# Editing a minibinder against a TIM barrel protein

The target was a TIM barrel protein from Oscillospiraceae.

Target sequence: LSDAVKLCTMFDTLKIAAEWAETCGVQINLEPLNVTTDHPGNFLRHTRTAAELTRLIGSPYLKVLYDVYHMQLNEGSLCDHIRAYADQFGHIHVADAPGRHEPGTGEIHYPAVFAALEQAGYQGLIGYELFPKTDTKTAVRAIMAD

Starting binder sequence: GEAESFFLSDRRFPPDPRPPGPVFLRLTVVYRNARGLAIAVTRDLGDDDDDDDLRDFLDRLRRVVRIARERLDETPLDPEALARLARELQDIAR

Predicted starting complex, target first:
Amino acid sequence: LSDAVKLCTMFDTLKIAAEWAETCGVQINLEPLNVTTDHPGNFLRHTRTAAELTRLIGSPYLKVLYDVYHMQLNEGSLCDHIRAYADQFGHIHVADAPGRHEPGTGEIHYPAVFAALEQAGYQGLIGYELFPKTDTKTAVRAIMAD
Amino acid sequence: GEAESFFLSDRRFPPDPRPPGPVFLRLTVVYRNARGLAIAVTRDLGDDDDDDDLRDFLDRLRRVVRIARERLDETPLDPEALARLARELQDIAR
């Protein structure tokens, strides 16, 4: 399928999802994924693409899940993307890169990421979707100390 | 860091030795109760999923949210108990 057909198909599907989400009273969050490590060949791989789709649909029930791990691997420029698109974010996932372990185990400067989210007015939840580096209790302690 | 949600990746049993087909859409719903506890449930749609597959996912999602509303307030603030509930809800959404 061409990129134009994929985008049109994606838009149509997401519009249906947004209508169902409104009926159910829940928010659905669309997640772009990295194609470098975990999902080679995926079409939806950039924050801009996802955010432009959710803006065009314009539903408060359909937002973007910004996964910092995936977007670090795929596009970087984390703080710039947050500033540009956070009005469309409904949920954030956090893990460090490399390794997809808890913050502090990799190279992402999370204080700057969290500051950018706060400055952009993001008020949703932050989920930690990661593999503990050693064990769950140690990872939870690291998360809680942040 | 005001909102906290723990979602540790939980690969479903049995493990698939090869990744599933391409992920066309990855959709996640987050439910948060009045105490600030939250559950996230994720579904992947592939290129070959149709409108009926989307409707089935949304129907399962409605059930997951209903169960989360009923049980999340009663679940102990204990990582293992919360992980068991999250696993149960993800199984229903699958």
């Amino acid at each position: 399928l061409s990129d134009a057909v994929k985008l049109c198909t994606m838009f149509d599907t997401l519009k249906i999802a947004a209508e169902w989400a409104e009926t159910c009273g829940v928010q659905i969050n669309l997640e772009p994924l990295n194609v470098t490590t975990d999902h080679p060949g995926n079409f939806l791989r950039h924050t801009r693409t996802a955010a432009e789709l959710t803006r065009l649909i314009g539903s408060p029930y359909l937002k973007v899940l910004y996964d910092v791990y995936h977007m670090q691997l795929n596009e970087g420029s984390l703080c710039d993307h947050i500033r540009a698109y956070a009005d469309q974010f409904g949920h954030i996932h956090v893990a460090d890169a490399p390794g997809r372990h808890e913050p502090g185990t990799g190279e992402i400067h999370y204080p700057a990421v969290f500051a950018a989210l706060e400055q952009a007015g993001y008020q949703g939840l932050i989920g930690y979707e990661l593999f503990p580096k050693t064990d769950t209790k140690t990872a939870v302690r690291a998360i809680m100390a942040d | 860091g005001e909102a906290e949600s723990f979602f540790l990746s939980d690969r479903r049993f049995p493990p698939d030795p090869r990744p599933p087909g391409p992920v066309f859409l990855r959709l996640t719903v987050v439910y948060r109760n009045a105490r600030g506890l939250a559950i996230a449930v994720t579904r992947d749609l592939g290129d070959d999923d149709d409108d009926d597959d989307l409707r089935d996912f949304l129907d399962r999602l409605r059930r997951v949210v209903r169960i989360a509303r009923e049980r999340l307030d009663e679940t102990p603030l204990d990582p293992e108990a919360l992980a068991r509930l999250a696993r149960e809800l993800q199984d229903i959404a699958r």

All structures and binding effects described here were predicted by computer rather than measured.

Step 1. Scoring of the binder replacements F24Q and L25E placed predicted binding far below that of the starting design, which stayed the running best. The binder's F24, in a loop, had rested against target T9 and M10, while L25, on its third strand, had met target M10, T13 and L14. With both replaced, the binder could no longer be placed reliably on the target. A polar amide and a charged carboxylate probably suited this largely nonpolar helical surface poorly, though their separate effects could not be told apart.

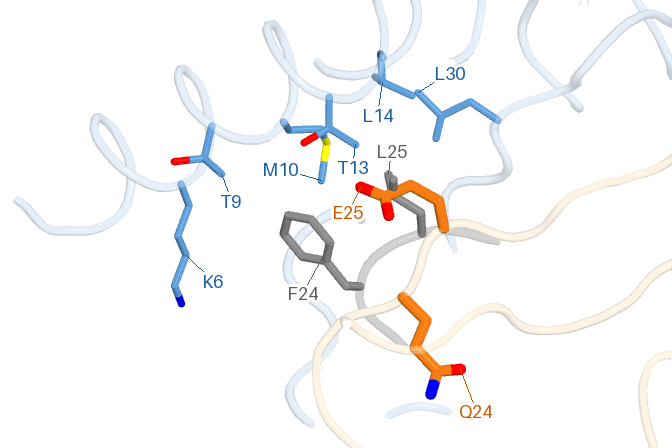
Binder replacements F24Q and L25E with target K6, T9, M10, T13, L14 and L30, showing old side chains in gray, new ones in orange and target residues in blue. Dashes in these pictures mark polar contacts in a single prediction; a bond that most other predictions lack is treated as absent in the text.

Step 2. When V23L and R62V were introduced, predicted binding held about steady, and neither was kept. Binder position 23 retained its backbone hydrogen bond to target N42, but leucine lost the contact that valine had made with target L33. On the binder's first helix, V62 touched target W20 as well as C24, which arginine had already reached. The small gains and losses may have offset each other.

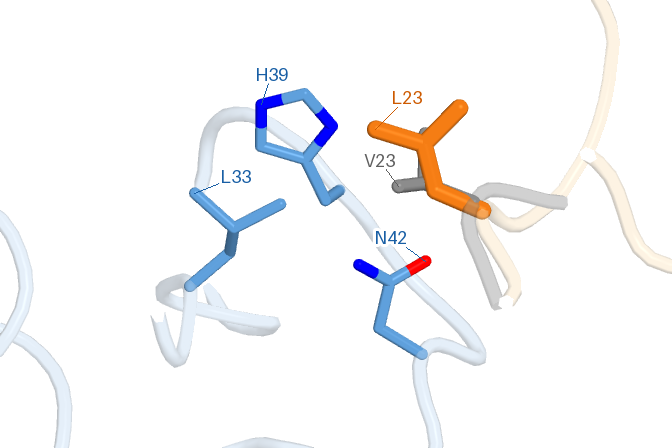
Binder replacement V23L beside target L33, H39 and N42.

Step 3. Modelled binding after R32H and L61M remained comparable, leaving the running best unchanged. Histidine at binder position 32 lay against target L125 just as arginine had. The binder's L61 had only grazed target V26 and I28, whereas methionine reached target W20. Binder F13 and P14 also picked up contacts around target L130 to P132, but the added contacts brought no clear advantage.

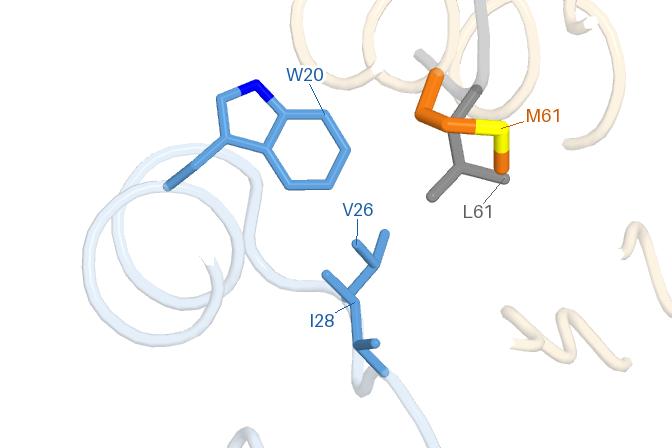
Binder replacement L61M with target W20, V26 and I28.

Step 4. For F7V with L27K, the computed call was far worse, and both were dropped. The binder's F7 had formed a backbone hydrogen bond with target Y128, and its L27 had sat against target I28 and L30. The variant gave no trustworthy bound structure to inspect. Putting a charged lysine against two hydrophobic side chains was a plausible cause, although F7V may have contributed.

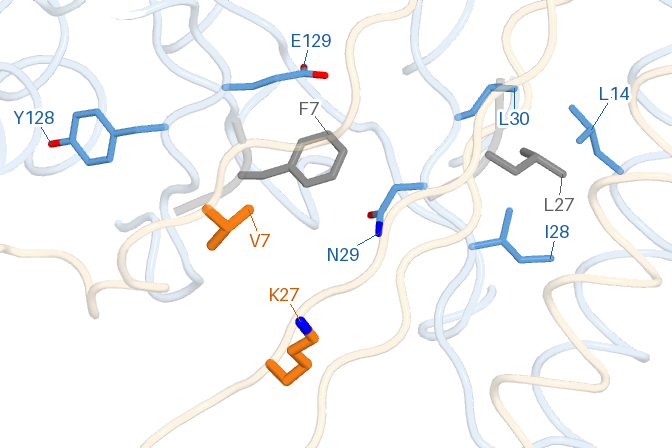
Binder replacements F7V and L27K with target L14, I28, N29, L30, Y128 and E129.

Step 5. A note on L8V: predicted binding stayed put, and the running best kept its leucine. That binder loop residue had leaned on target L130. The shorter valine only brushed L130 and nearby target residues such as Y128, V140 and I143, which suggested that this contact contributed little in the starting arrangement.

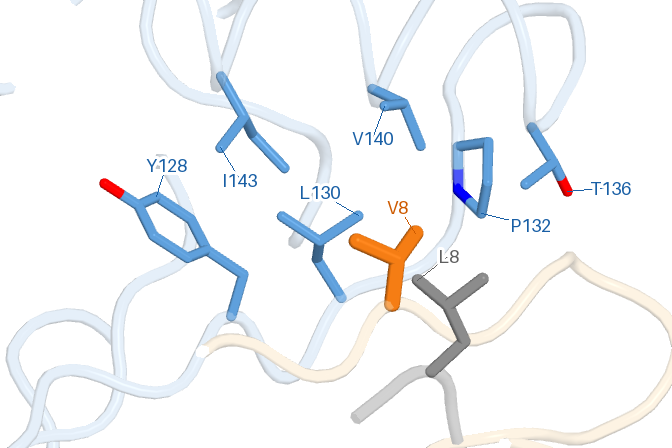
Binder replacement L8V among target Y128, L130, P132, T136, V140 and I143.

Step 6. The predicted affinity of the variant carrying F24Y and R26Y decreased sharply, so the starting design stayed in place. The binder's R26 had paired backbone to backbone with target E31 and lain against target E31 and L33, while F24 had covered target T9 and M10. No dependable placement emerged with the two tyrosines. A rigid ring may have fitted badly where flexible arginine had been, or the added hydroxyl at position 24 may have interfered; this step alone could not say.

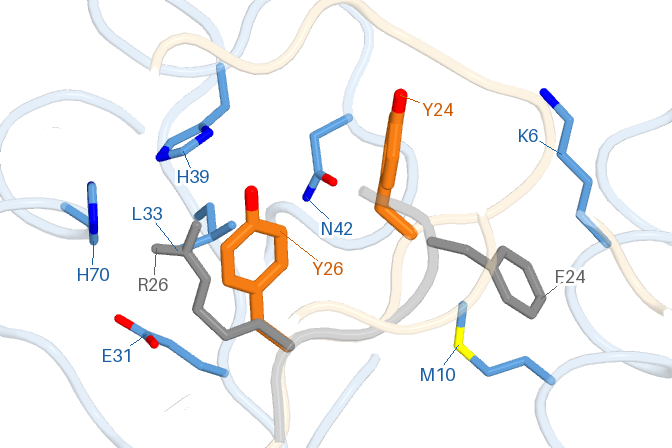
Binder replacements F24Y and R26Y with target K6, M10, E31, L33, H39, N42 and H70.

Step 7. Scoring of P14L placed its predicted binding above the running best, and the replacement was carried forward. Proline, on the binder's second strand, had made no lasting contact with the target. Leucine settled against target Y128, the binder shifted its position, and binder P17 gained contacts with target E129, L130 and F131. Proline restricts the backbone and lacks the amide hydrogen used in strand pairing, so the benefit may have come from a more accommodating backbone as well as from the new hydrophobic side chain.

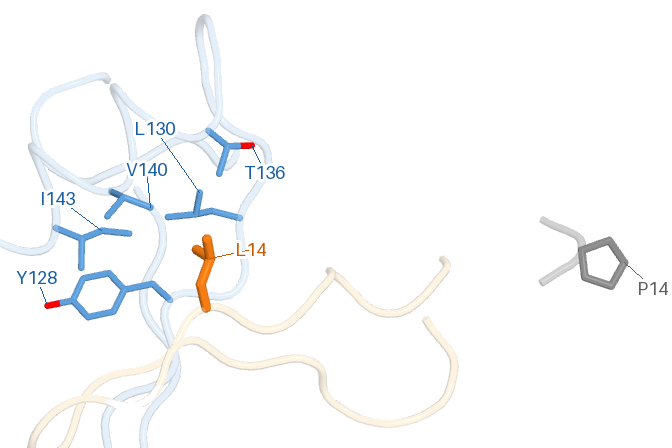
Binder replacement P14L, with the old binder laid onto the new pose, near target Y128, L130, T136, V140 and I143.

Step 8. Introducing P15M and V30T gave tighter predicted binding, and both joined the running best. The binder's P15 had scarcely reached target L130. Methionine lay against target H93 and E129, and its backbone formed hydrogen bonds with those of target Y128 and L130. Binder T30 preserved valine's backbone pairing with target Q27 and its contact with H91, and added target L125. Elsewhere, binder L8 gained target V140, I143 and M144. Removing another proline plausibly let the second strand pair more fully with the target, but neither replacement was tested alone.

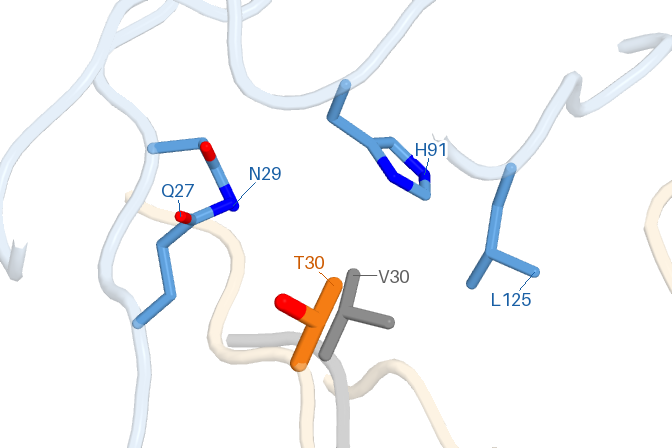
Binder replacement V30T with target Q27, N29, H91 and L125.

Step 9. Computed binding after F13L remained comparable, and phenylalanine stayed. The binder's F13 ring had touched target H91, L125, I126 and G127. Leucine gave up that packing but retained the backbone hydrogen bonds to target I126 and Y128, while binder M15 picked up target G127. Strand pairing may therefore have mattered more here than the ring's packing.

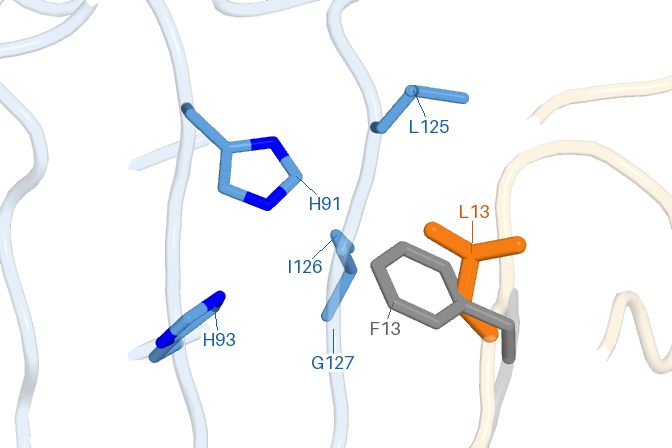
Binder replacement F13L beside target H91, H93, L125, I126 and G127.

Step 10. For G21L with L58M, the predicted call was worse, and the pair was set aside. The binder's G21 had made backbone hydrogen bonds to target D38 and H39. Leucine kept only the one to H39, and nearby binder V23 lost target L33. On the binder's helix, M58 still met target W20 and also reached A17. Glycine allows loop shapes that other residues resist, which could explain the lost bond, but the longer side chain at position 58 might also have carried a cost.

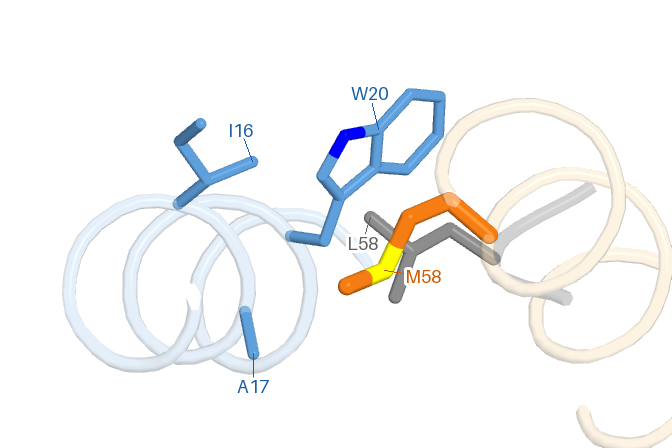
Binder replacement L58M with target I16, A17 and W20.

Step 11. A note on D47P: modelled binding stayed where it was, and the replacement was not kept. Neither aspartate nor proline at this binder loop position made a persistent target contact in this comparison, consistent with the small effect of removing the charge and stiffening the loop.

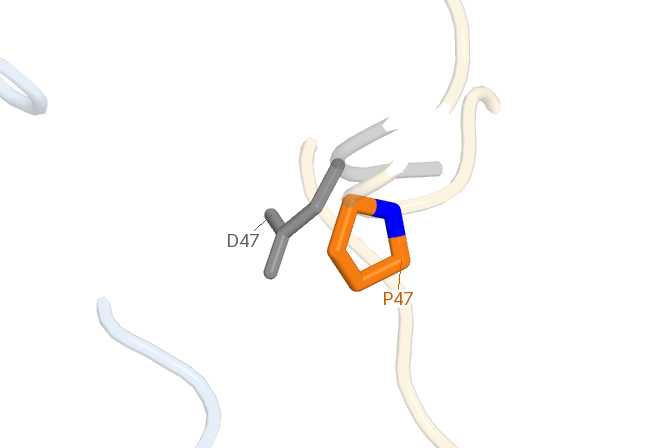
Binder replacement D47P, with no target residue close enough to be drawn.

Step 12. The expected affinity of the variant with F13Y and L58A increased, making it the running best. Binder Y13 kept phenylalanine's packing and backbone pairing, and its hydroxyl added hydrogen bonds to target H91 and H93. Binder T30 also traded its packing against target H91 for a hydrogen bond. On the helix, A58 still touched target W20, while binder L54 moved from target T13 to W20 and binder R62 lost its contact with W20. Both a polar partner for the histidines and more room for the tryptophan were reasonable explanations, and this step did not separate them.

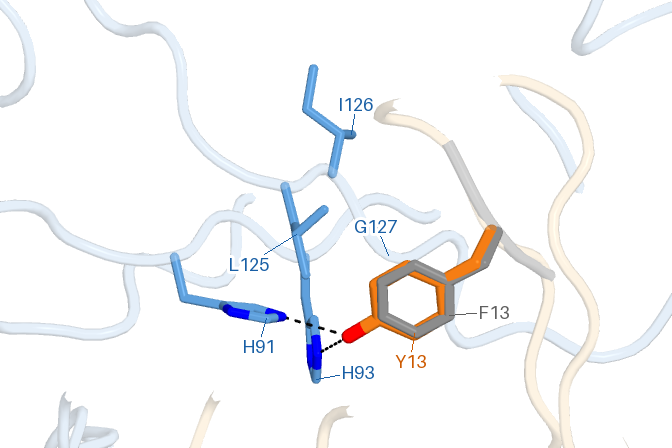
Binder replacement F13Y beside target H91, H93, L125, I126 and G127.

Step 13. Scoring of D16E put predicted binding about level with the running best, which kept its aspartate. Either acidic residue in this binder loop made only glancing contact with target E129 and L130, so the extra length apparently offered little. New contacts elsewhere, from binder F6 to target V140 and binder T28 to target H91, made no evident difference.

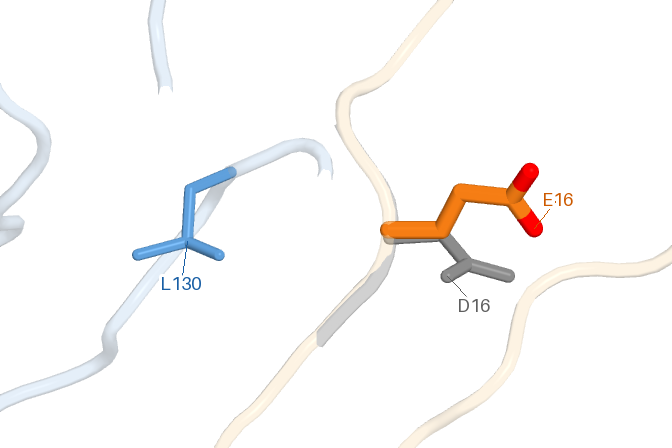
Binder replacement D16E near target L130.

Step 14. When A58L was introduced, the prediction was looser binding, so alanine stayed. Both residues touched target W20, but with leucine restored, binder L54 and F57 lost their contacts with that tryptophan. New contacts from binder L54, R62 and V65 to target I16, W20 and V26, respectively, did not make up the difference. This single reversal showed that alanine itself helped in the model, probably because a small side chain let its helix neighbours close around the large ring.

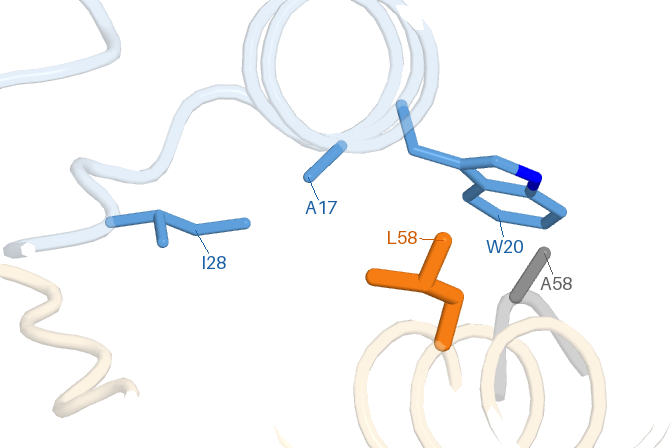
Binder replacement A58L with target A17, W20 and I28.

Step 15. Predicted binding after R18P and A58L deteriorated, and the running best was unchanged. The binder's R18 had made a backbone hydrogen bond to target E129, whereas proline, with no amide hydrogen, simply rested against it. Binder L58 touched target W20, and again binder L54 lost that contact. Binder M15 also left target H93, and T30 lost its hydrogen bond to target H91. Because A58L had been unfavorable alone, the decline could not be pinned on the proline.

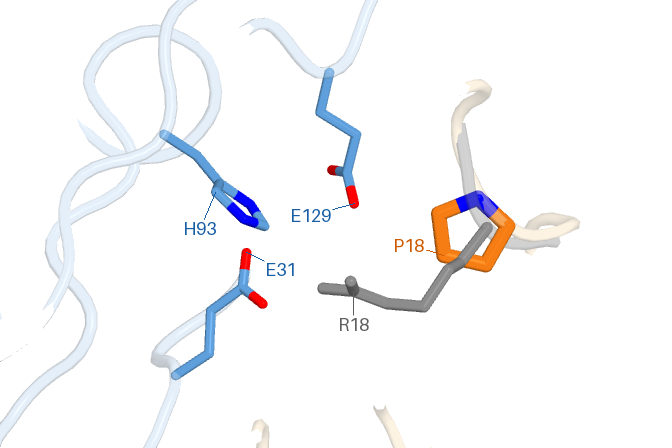
Binder replacement R18P with target E31, H93 and E129.

Step 16. For R18L with F24Y, the computed call was no real difference, and neither was adopted. Binder L18 kept the backbone hydrogen bond to target E129 and added packing against it. Binder Y24 held on to target M10 but lost K6 and T9. Tyrosine was thus tolerated at position 24 here, which pointed toward R26Y as the trouble in step 6, although both the surrounding design and the accompanying replacement differed.

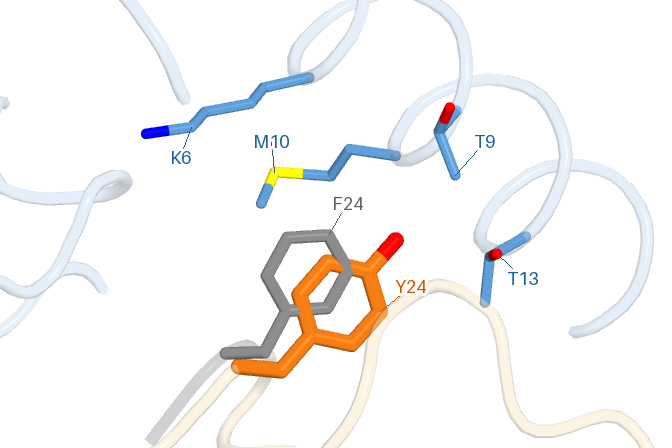
Binder replacement F24Y with target K6, T9, M10 and T13.

Step 17. A note on P22L: predicted binding hardly moved, and proline was retained. The binder's P22 had just skimmed target N42, while leucine lay against target G41. A contact with a loop glycine probably buried too little nonpolar surface to matter.

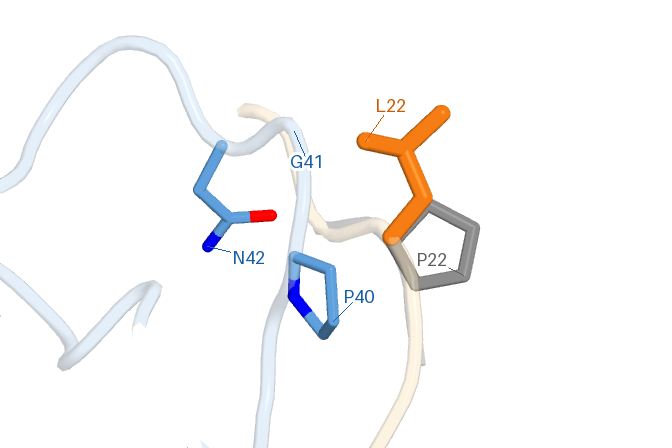
Binder replacement P22L near target P40, G41 and N42.

The best design overall was the one from step 12, carrying F13Y, P14L, P15M, V30T and L58A. Its predicted binding was far better than that of the starting design, and its interface was modelled with confidence.

Final binder sequence: GEAESFFLSDRRYLMDPRPPGPVFLRLTVTYRNARGLAIAVTRDLGDDDDDDDLRDFADRLRRVVRIARERLDETPLDPEALARLARELQDIAR

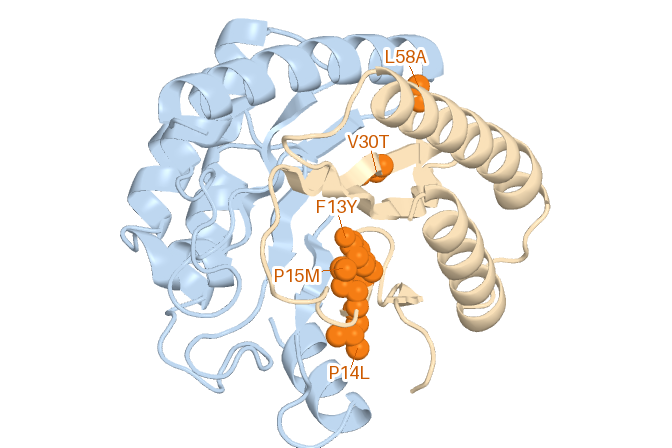
The whole final complex, with the target in pale blue, the binder in pale orange and the side chains that differ from the start as orange spheres.

The predictions favored a binder that paired backbone to backbone with two stretches of the target. Along the first, binder positions 13 and 15 bonded to target I126, Y128 and L130. The preferred design had leucine at 14 against target Y128 and L130, methionine at 15 against target H93 and E129, and tyrosine at 13 bonding to target H91 and H93. Of these three, only the leucine's benefit was isolated.

Along the second stretch, binder R26, T28 and T30 paired with target E31, N29 and Q27. Hydrophobic side chains accompanied that pairing: binder F24 and L25 covered the target helix around M10, and binder L27 and V29 met target V26, I28 and L30. In the loop before them, binder G21 bonded to target D38 and H39. On the binder's helix, the predictions favored a small alanine at 58, with L54 and F57 joining it around target W20.

The clearest things to avoid were proline at binder position 14 and the bulkier leucine at 58. With less certainty, since the evidence came from paired replacements, the predictions also argued against proline at 15, charges at 25 or 27, glutamine at 24, tyrosine at 26 and the loss of glycine at 21.